# Fitting a minibinder to a fern Bet v I family protein

The target is a Bet v I/major latex protein domain-containing protein from the fern Ceratopteris richardii, possibly just one domain of it. Its site is a largely hydrophobic pocket between helices and a sheet, with polar residues around the rim.

Target sequence: MAAVQLIQVKGEVAQPAEKVWRCLVKYMDTEVQASMPNHFTSIRNVQGPPLTPGSIVMTTYGQEFPHYKFVKFRWDEINHEEHRFKGTVIDGGLLNKHFSHLSCTFNIQPGPTAESCVMVFGIEYVDKHDHAEHHILTEEVEKFISMFEAHLCNKN

Starting binder, 65 residues: MEERKVIEITFSPEELEEMAEAFAQKFSKSLLAYLDENEEYDEDEKKIYRIIFFFIYLFIYLLFL

Predicted complex (target, then binder):
């Protein structure tokens, strides 16, 4: 039986948590497609009201992601008191090819001061196999981050 | 006993702001233009949206495999 794997990417944001949360909610609700028309051809609620537990969003990708077709994503939790979104990929993307489970969490945690917070992005997944493929998501996260570390080092 | 893999990556505020700006410049000029054209956003909000974009792009990139 494959184990549940966790990846977390955290960043401290020098802004109050409530301001960051308000921006995140607004962005997820209305701004993603408008601000990134070359990445997303369509973002549609195909079941239920937007940003509501149980609702399903279908995203189709644009020319910046030419190998993708679509993802269906279900919101599982939207908690304005705890500043947390949780959702699960239920069709498309990597789900049936590499993973039997793929979910994510966006969370705004308290920071060291009232004028800061910690944005946490988490991925929870289960590989279809307990062998060599279990590293694929880890390796891609590391490659993604290293692209920017190399960029920063080149500037210095 | 099954092995558990936990990876945690943490950015300082300076690293995150710098990376989010560099990332938006490289991968989403449309986001930058959108934020600049929309006079409703103050400079702090623009920083927040670039950071949000960075995290959402990472999510989508990982779905790309």
């Amino acid at each position: 039986m494959a184990a549940v794997q966790l990846i977390q990417v955290k960043g401290e944001v020098a802004q109050p948590a409530e301001k960051v949360w308000r921006c995140l909610v607004k962005y997820m609700d209305t701004e993603v497609q408008a601000s990134m028309p070359n990445h997303f051809t369509s973002i549609r609620n195909v079941q239920g009201p937007p940003l509501t537990p149980g609702s399903i969003v279908m995203t189709t990708y644009g020319q910046e992601f030419p190998h993708y077709k679509f993802v269906k994503f279900r919101w599982d939790e939207i908690n304005h008191e705890e500043h947390r979104f949780k959702g699960t990929v239920i069709d498309g993307g990597l789900l049936n090819k590499h993973f039997s489970h793929l979910s994510c969490t966006f969370n705004i945690q308290p920071g060291p001061t009232a004028e800061s917070c910690v944005m946490v992005f988490g991925i929870e997944y289960v590989d279809k196999h307990d062998h060599a493929e279990h590293h694929i998501l880890t390796e891609e996260v590391e490659k993604f981050i290293s692209m920017f570390e190399a960029h920063l080092c080149n500037k210095n | 006993m099954e092995e558990r893999k936990v990876i945690e990556i943490t950015f300082s505020p300076e690293e995150l702001e710098e990376m989010a700006e560099a990332f938006a410049q490289k991968f989403s000029k449309s986001l930058l233009a959108y934020l600049d054209e929309n006079e409703e956003y103050d400079e702090d909000e623009k920083k927040i949206y670039r950071i949000i974009f960075f995290f959402i792009y990472l999510f989508i990139y990982l779905l790309f495999l």

All structures and binding effects here are computed, not measured, and may be mistaken. Each variant is compared with the template, the best design so far. Swapped residues belong to the binder, and the partners they touch belong to the target.

## The rim and the paired strand

Q: Leu16 rests on Gly11, and Asp42 forms a salt bridge with Lys19. What does L16R/D42N do?

A: The modelled interface deteriorates. Arg16 reaches Glu12 as well, but Asn42 has no stable partner. The lost charge pair may contribute, though the swaps are not separated.

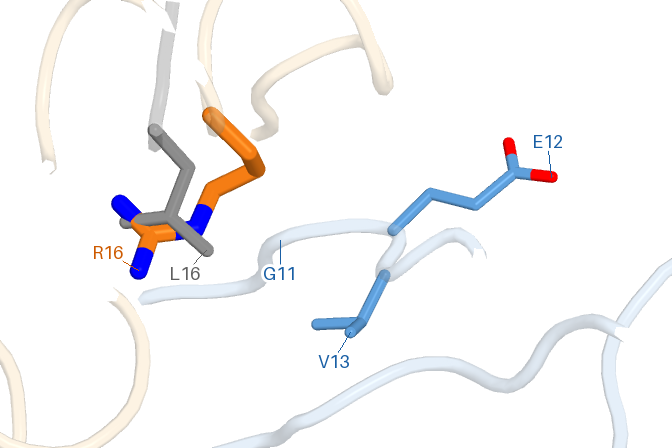
L16R beside target Gly11, Glu12 and Val13, with the old side chain gray, the new one orange and the target's residues blue. Only one of the repeated predictions is pictured each time, with dashes for its possible hydrogen bonds; the description keeps to bonds found in a majority of the models.

Q: Lys5 hydrogen-bonds to His135 and the Leu6 backbone, while Leu65 touches Leu94, Ile136 and Glu140. How does K5E/L65E fare?

A: It is predicted to be tolerated. Glu5 keeps the backbone bond and switches to His134, and Glu65 retains only Glu140. Neither position seems to need its original chemistry.

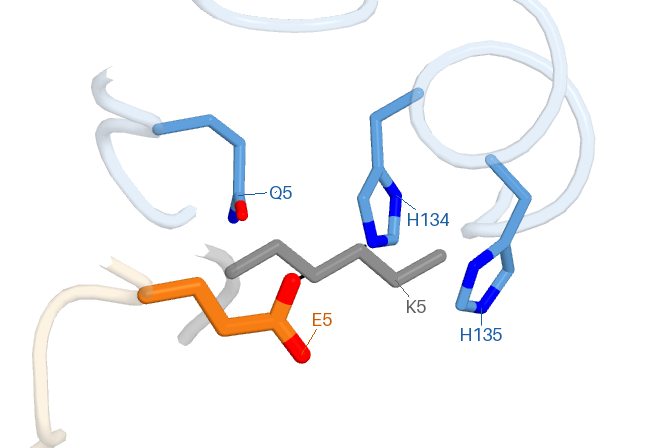
K5E near target Gln5, His134 and His135.

Q: Ile9 pairs with the backbone of Gln8 and Lys10 and touches Ile145. What follows from I9V?

A: The modelled interface holds steady. Valine, also β-branched and suited to strands, keeps all these contacts.

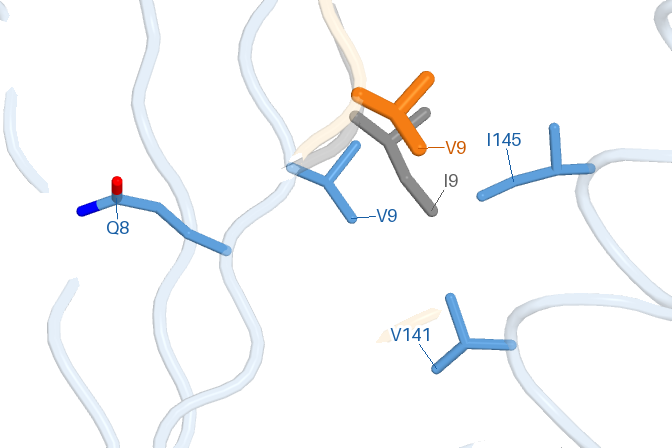
I9V among target Gln8, Val9, Val141 and Ile145.

## The long helix and its neighbours

Q: Ile52 lies against Cys23, Leu24 and Tyr27, and Phe53 against Met36. What about I52L/F53L?

A: This pair is predicted to be damaging. Both leucines keep those partners and Leu52 adds Met119, so the contacts offer no clear explanation.

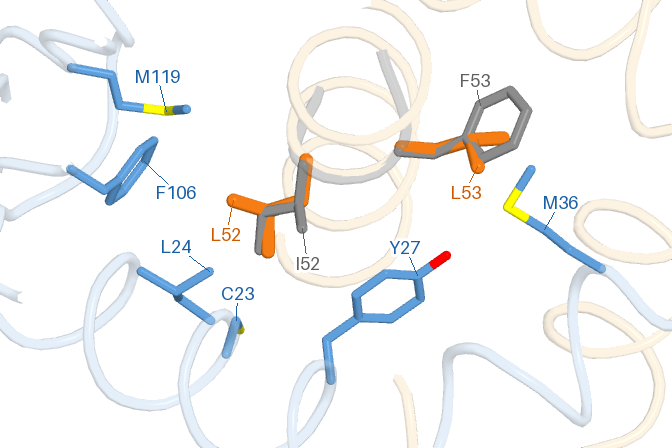
I52L/F53L with target Cys23, Leu24, Tyr27, Met36 and Met119.

Q: Pro13 touches Glu12, and the binder's Tyr61 hydrogen-bonds to Glu140 and leans on Phe144. Where does P13R/Y61I lead?

A: The modelled interface is about unchanged. Arg13 adds Ala14, while Ile61 only grazes Glu140, suggesting that the tyrosine's hydrogen bond is dispensable.

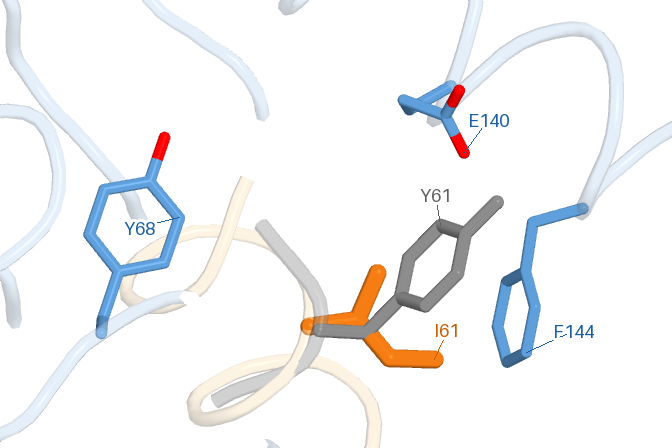
Y61I near target Tyr68, Glu140 and Phe144.

Q: Ile9 again has its backbone pairing and its contact with Ile145. What does I9T change?

A: The swap is predicted to be tolerated. Thr9 keeps only the backbone bond to Lys10; its branched shape may be enough to support the strand.

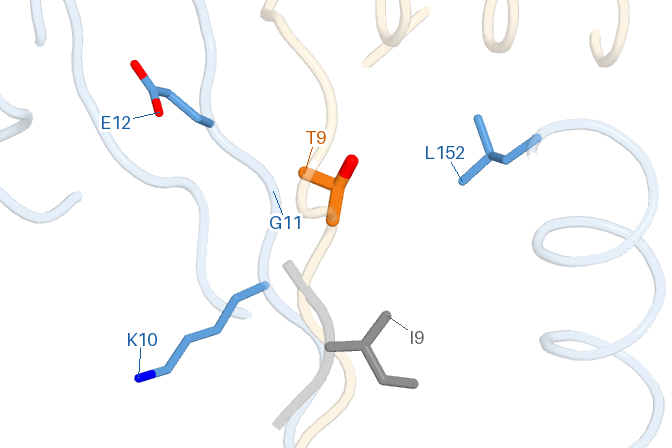
I9T near target Lys10, Gly11 and Glu12, with the old binder superimposed on the new pose.

Q: Phe59 sits against Phe73, Cys104 and Phe121, and Phe64 against Tyr68. What comes of F59A/F64Y?

A: The modelled interface stays level. Ala59 touches Phe106 and Phe121, while Tyr64 packs more widely and hydrogen-bonds to the backbone of Phe65 and His67. That gain may offset the missing ring.

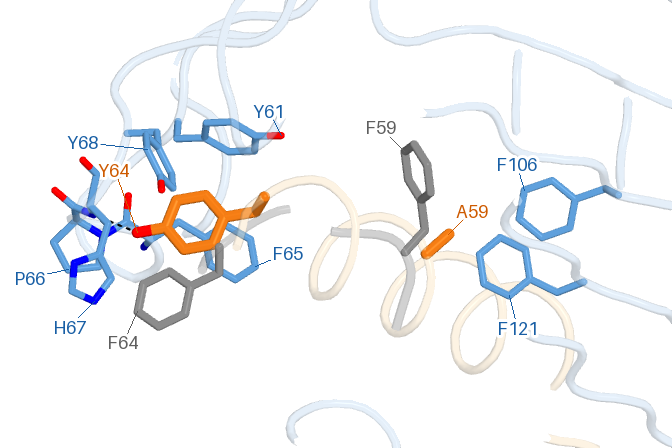
F59A/F64Y with target Phe65, His67, Tyr68, Phe106 and Phe121.

Q: Phe27 touches Phe148 and bonds through its backbone to His39, and Phe53 rests on Met36. What is the effect of F27M/F53R?

A: The modelled interface deteriorates. Met27 merely brushes His39, and Arg53 lies against Tyr27 and Met36. Losing aromatic packing, or placing charge among nonpolar neighbours, could be responsible.

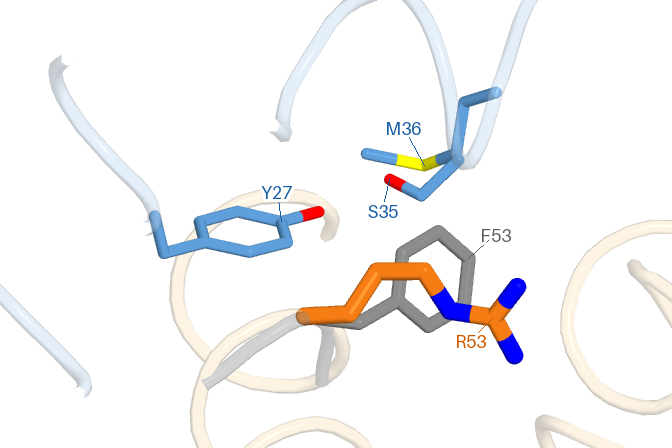
F53R beside target Tyr27, Ser35 and Met36.

Q: Phe11 touches Val9 and Ile145 and pairs with the backbone of Lys10 and Glu12; Glu17 hardly reaches Ala14. How does F11L/E17K do?

A: The prediction is that it is damaging. Leu11 retains only the Lys10 bond, and Lys17 has no lasting partner. Looser strand pairing may matter, but neither swap is isolated.

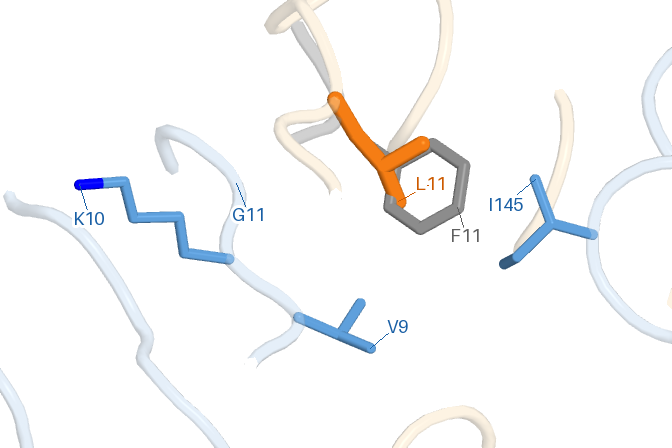
F11L near target Val9, Lys10, Gly11 and Ile145.

Q: Ile56 contacts Tyr27, Met28 and Phe106, and Phe64 contacts Tyr68. What happens with I56L/F64L?

A: The modelled interface changes little. Leu56 shifts to Val32 and Leu64 makes only glancing contacts, so this region appears to accept different hydrophobic shapes.

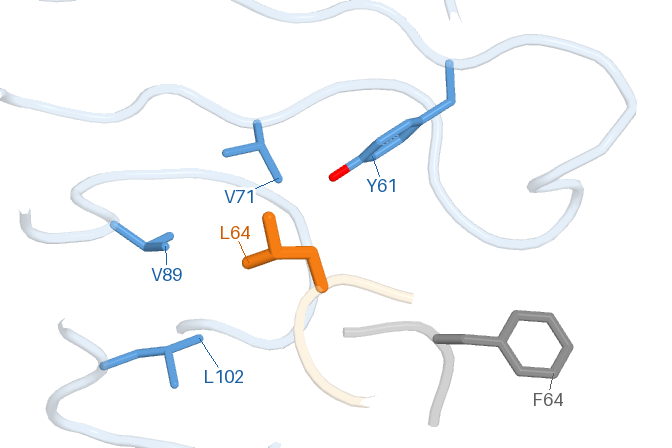
F64L near target Tyr61, Val71, Val89 and Leu102, with the old binder superimposed on the new pose.

## The short helices and the chain ends

Q: Phe23 lies on Phe144 and Phe148, and Leu31 makes a backbone bond with Ser35. What does F23T/L31Y bring?

A: The modelled interface improves, and this variant becomes the template. Thr23 scarcely touches the two rings, while Tyr31 packs against Tyr27 and Ser35. The binder's Ala22 also reaches Phe148. Added aromatic contact or less crowding could explain the gain.

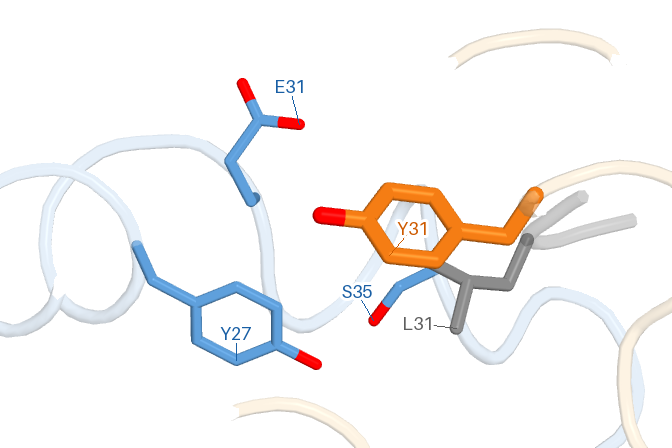
L31Y beside target Tyr27, Glu31 and Ser35.

Q: Glu2 grazes Met1, and Leu65 now touches Glu140 and bonds through its backbone to Tyr68. What results from E2S/L65N?

A: Predicted to be advantageous, the pair is carried into the template. Ser2 has no regular partner, Asn65 keeps Glu140, and the binder's Tyr61 gains Met147. An uncharged polar residue may suit the acidic neighbour, but these contacts explain little.

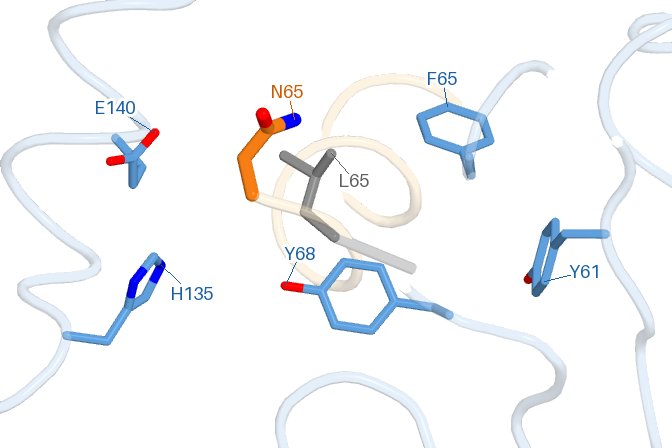
L65N near target Tyr68, His135 and Glu140.

Q: Phe11 still packs on Val9 and Ile145, while Asp44 hydrogen-bonds to Gln15 and pairs with Lys19. What about F11L/D44H?

A: The variant is predicted to be tolerated. Leu11 loses the packing but keeps both backbone bonds, and His44 keeps Gln15 without the salt bridge. Leucine at 11 is therefore not always costly; intact pairing, the accompanying swap or the newer template may make the difference.

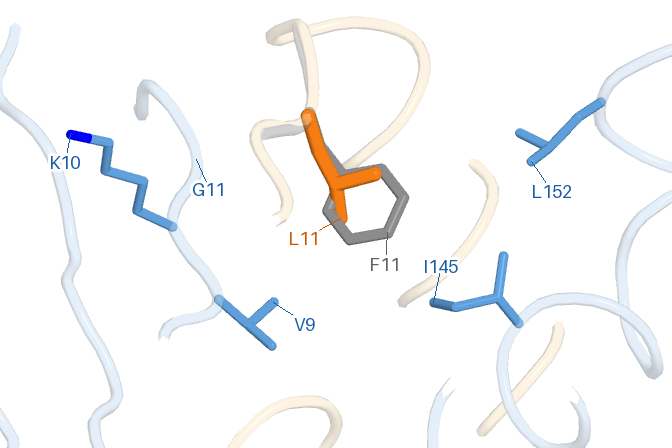
F11L with target Val9, Lys10, Ile145 and Leu152.

## The pocket and its borders

Q: Ile56 now touches Tyr27, Met28, Met36 and Phe106. What does I56Y do?

A: With this single swap the modelled interface improves, giving a new template. Tyr56 trades Phe106 for Val32 and keeps the rest. Its larger ring probably fills the space along the target's helix better than isoleucine or leucine.

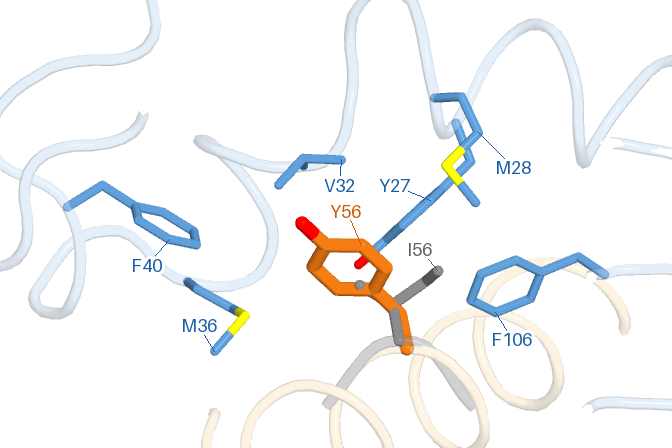
I56Y among target Tyr27, Met28, Val32, Met36 and Phe106.

Q: Phe59 contacts Phe73, Cys104, Phe106 and Phe121; Phe64 contacts the target's Tyr61, Tyr68 and Val71. How does F59M/F64I fare?

A: The modelled interface is much the same. Met59 loses only Phe73, and Ile64 meets the target's Tyr61 and Phe65. Nonpolar chains apparently can stand in for these rings.

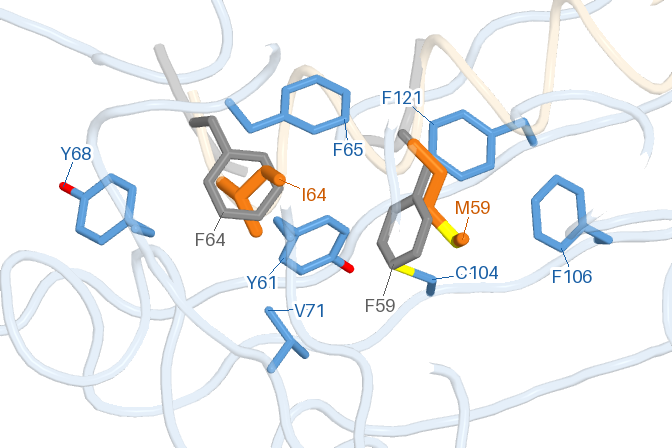
F59M/F64I with target Tyr61, Phe65, Cys104, Phe106 and Phe121.

Q: Pro13 touches Glu12, and Phe27 now rests on Phe144 and Met147. What follows from P13A/F27Y?

A: Together they are predicted to be tolerated. Ala13 keeps Glu12, while the binder's new Tyr27 touches its neighbours only lightly, suggesting that tight packing there is optional.

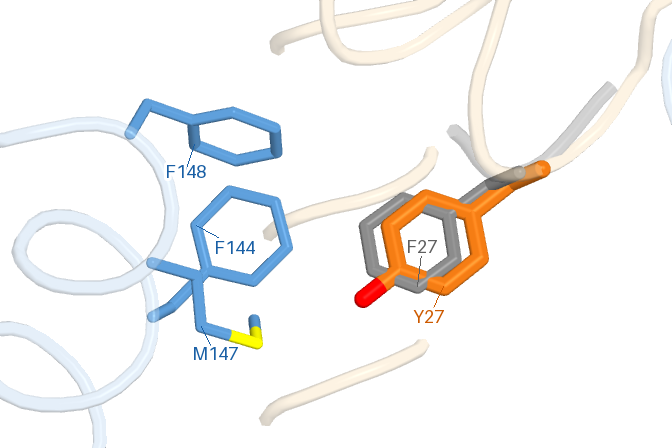
F27Y beside target Phe144, Met147 and Phe148.

Q: Ile9 pairs with Gln8 and Lys10 and touches Ile145, and Phe64 sits by the target's Tyr61, Tyr68 and Val71. What comes of I9V/F64I?

A: The modelled interface neither improves nor deteriorates. Val9 preserves its contacts and Ile64 again finds the target's Tyr61 and Phe65, consistent with both positions being permissive.

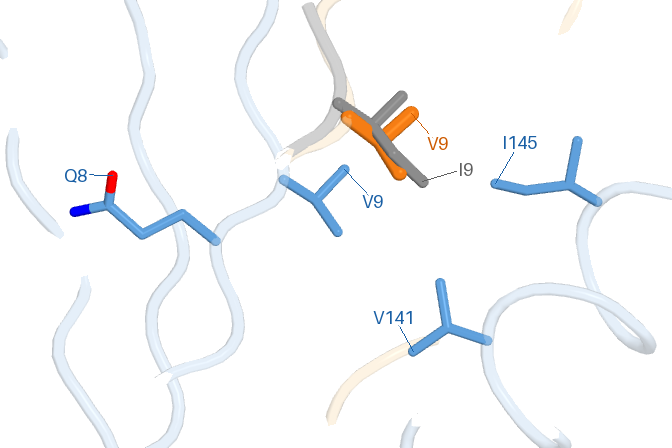
I9V near target Gln8, Val9, Val141 and Ile145.

Q: Ile7 bonds to the Gln8 backbone and touches Thr138, and Leu63 touches Leu102. What does I7K/L63V change?

A: This combination is predicted to be tolerated. Lys7 gains a salt bridge with Glu142, and Val63 moves to Val71 and Val89. The charge pair may add little because water competes for it.

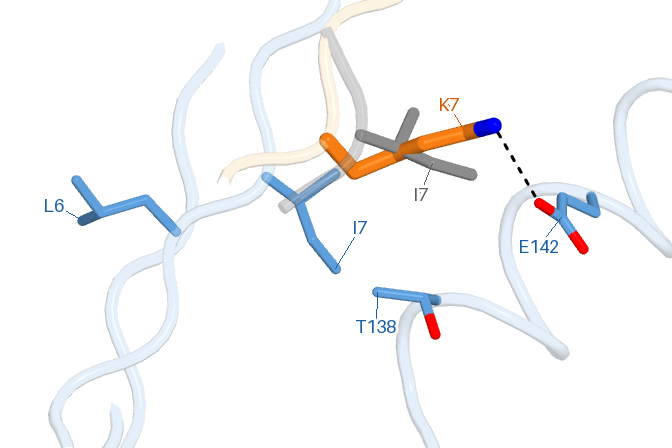
I7K with target Leu6, Ile7, Thr138 and Glu142.

Q: Pro13 rests on Glu12 and Leu63 on Leu102. How does P13V/L63I turn out?

A: The modelled interface holds its level. Both replacements keep the same partners, as might be expected of similarly sized nonpolar side chains.

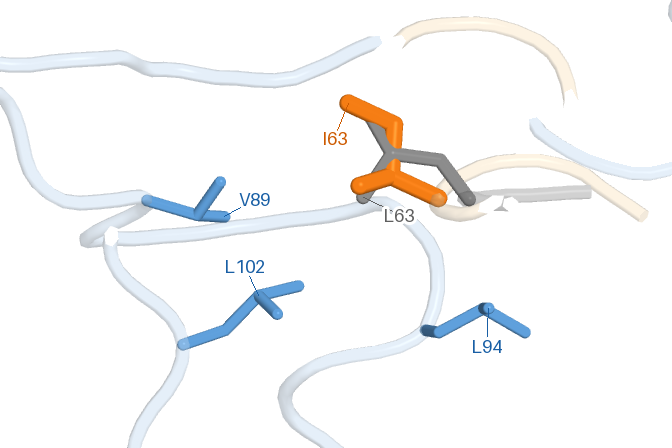
L63I near target Val89, Leu94 and Leu102.

## The whole interface

The best design carries E2S/F23T/L31Y/I56Y/L65N. Its interface is confidently modelled and is predicted to be far better than the starting one.

Final binder: MSERKVIEITFSPEELEEMAEATAQKFSKSYLAYLDENEEYDEDEKKIYRIIFFFYYLFIYLLFN

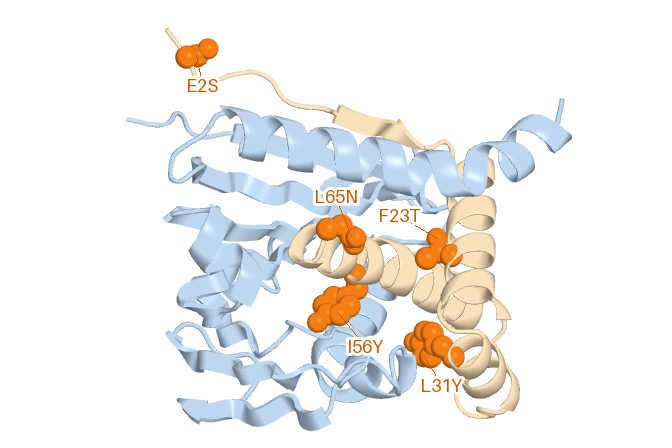
The final complex, with the target pale blue, the binder pale orange and the changed side chains as orange spheres.

The predictions favor a hydrophobic helix in the pocket, with binder Ile48, Ile52, Phe55, Leu58 and Leu62 meeting target residues such as Cys23, Phe121 and Val141, although only Ile52 among them was varied. Tyrosine at binder position 56, against the target's Tyr27, Met28, Val32 and Met36, is the one gain traced to a single swap. Thr23 with Tyr31, and Ser2 with Asn65, are favored as pairs.

Binder positions 7, 9 and 11 supply backbone pairing with the target's strand, and 9 accepts any of the β-branched residues tried. Acidic residues at 40, 42, 44 and 45 complement the target's Lys19, Arg22 and Lys26. Positions 59, 63 and 64 accept several largely nonpolar shapes, and 13 is permissive.

The predictions argue against L16R/D42N, F11L/E17K, I52L/F53L and F27M/F53R. Both variants that replace the binder's Phe53 fare worse, so keeping that ring is prudent, though its own contribution is never isolated.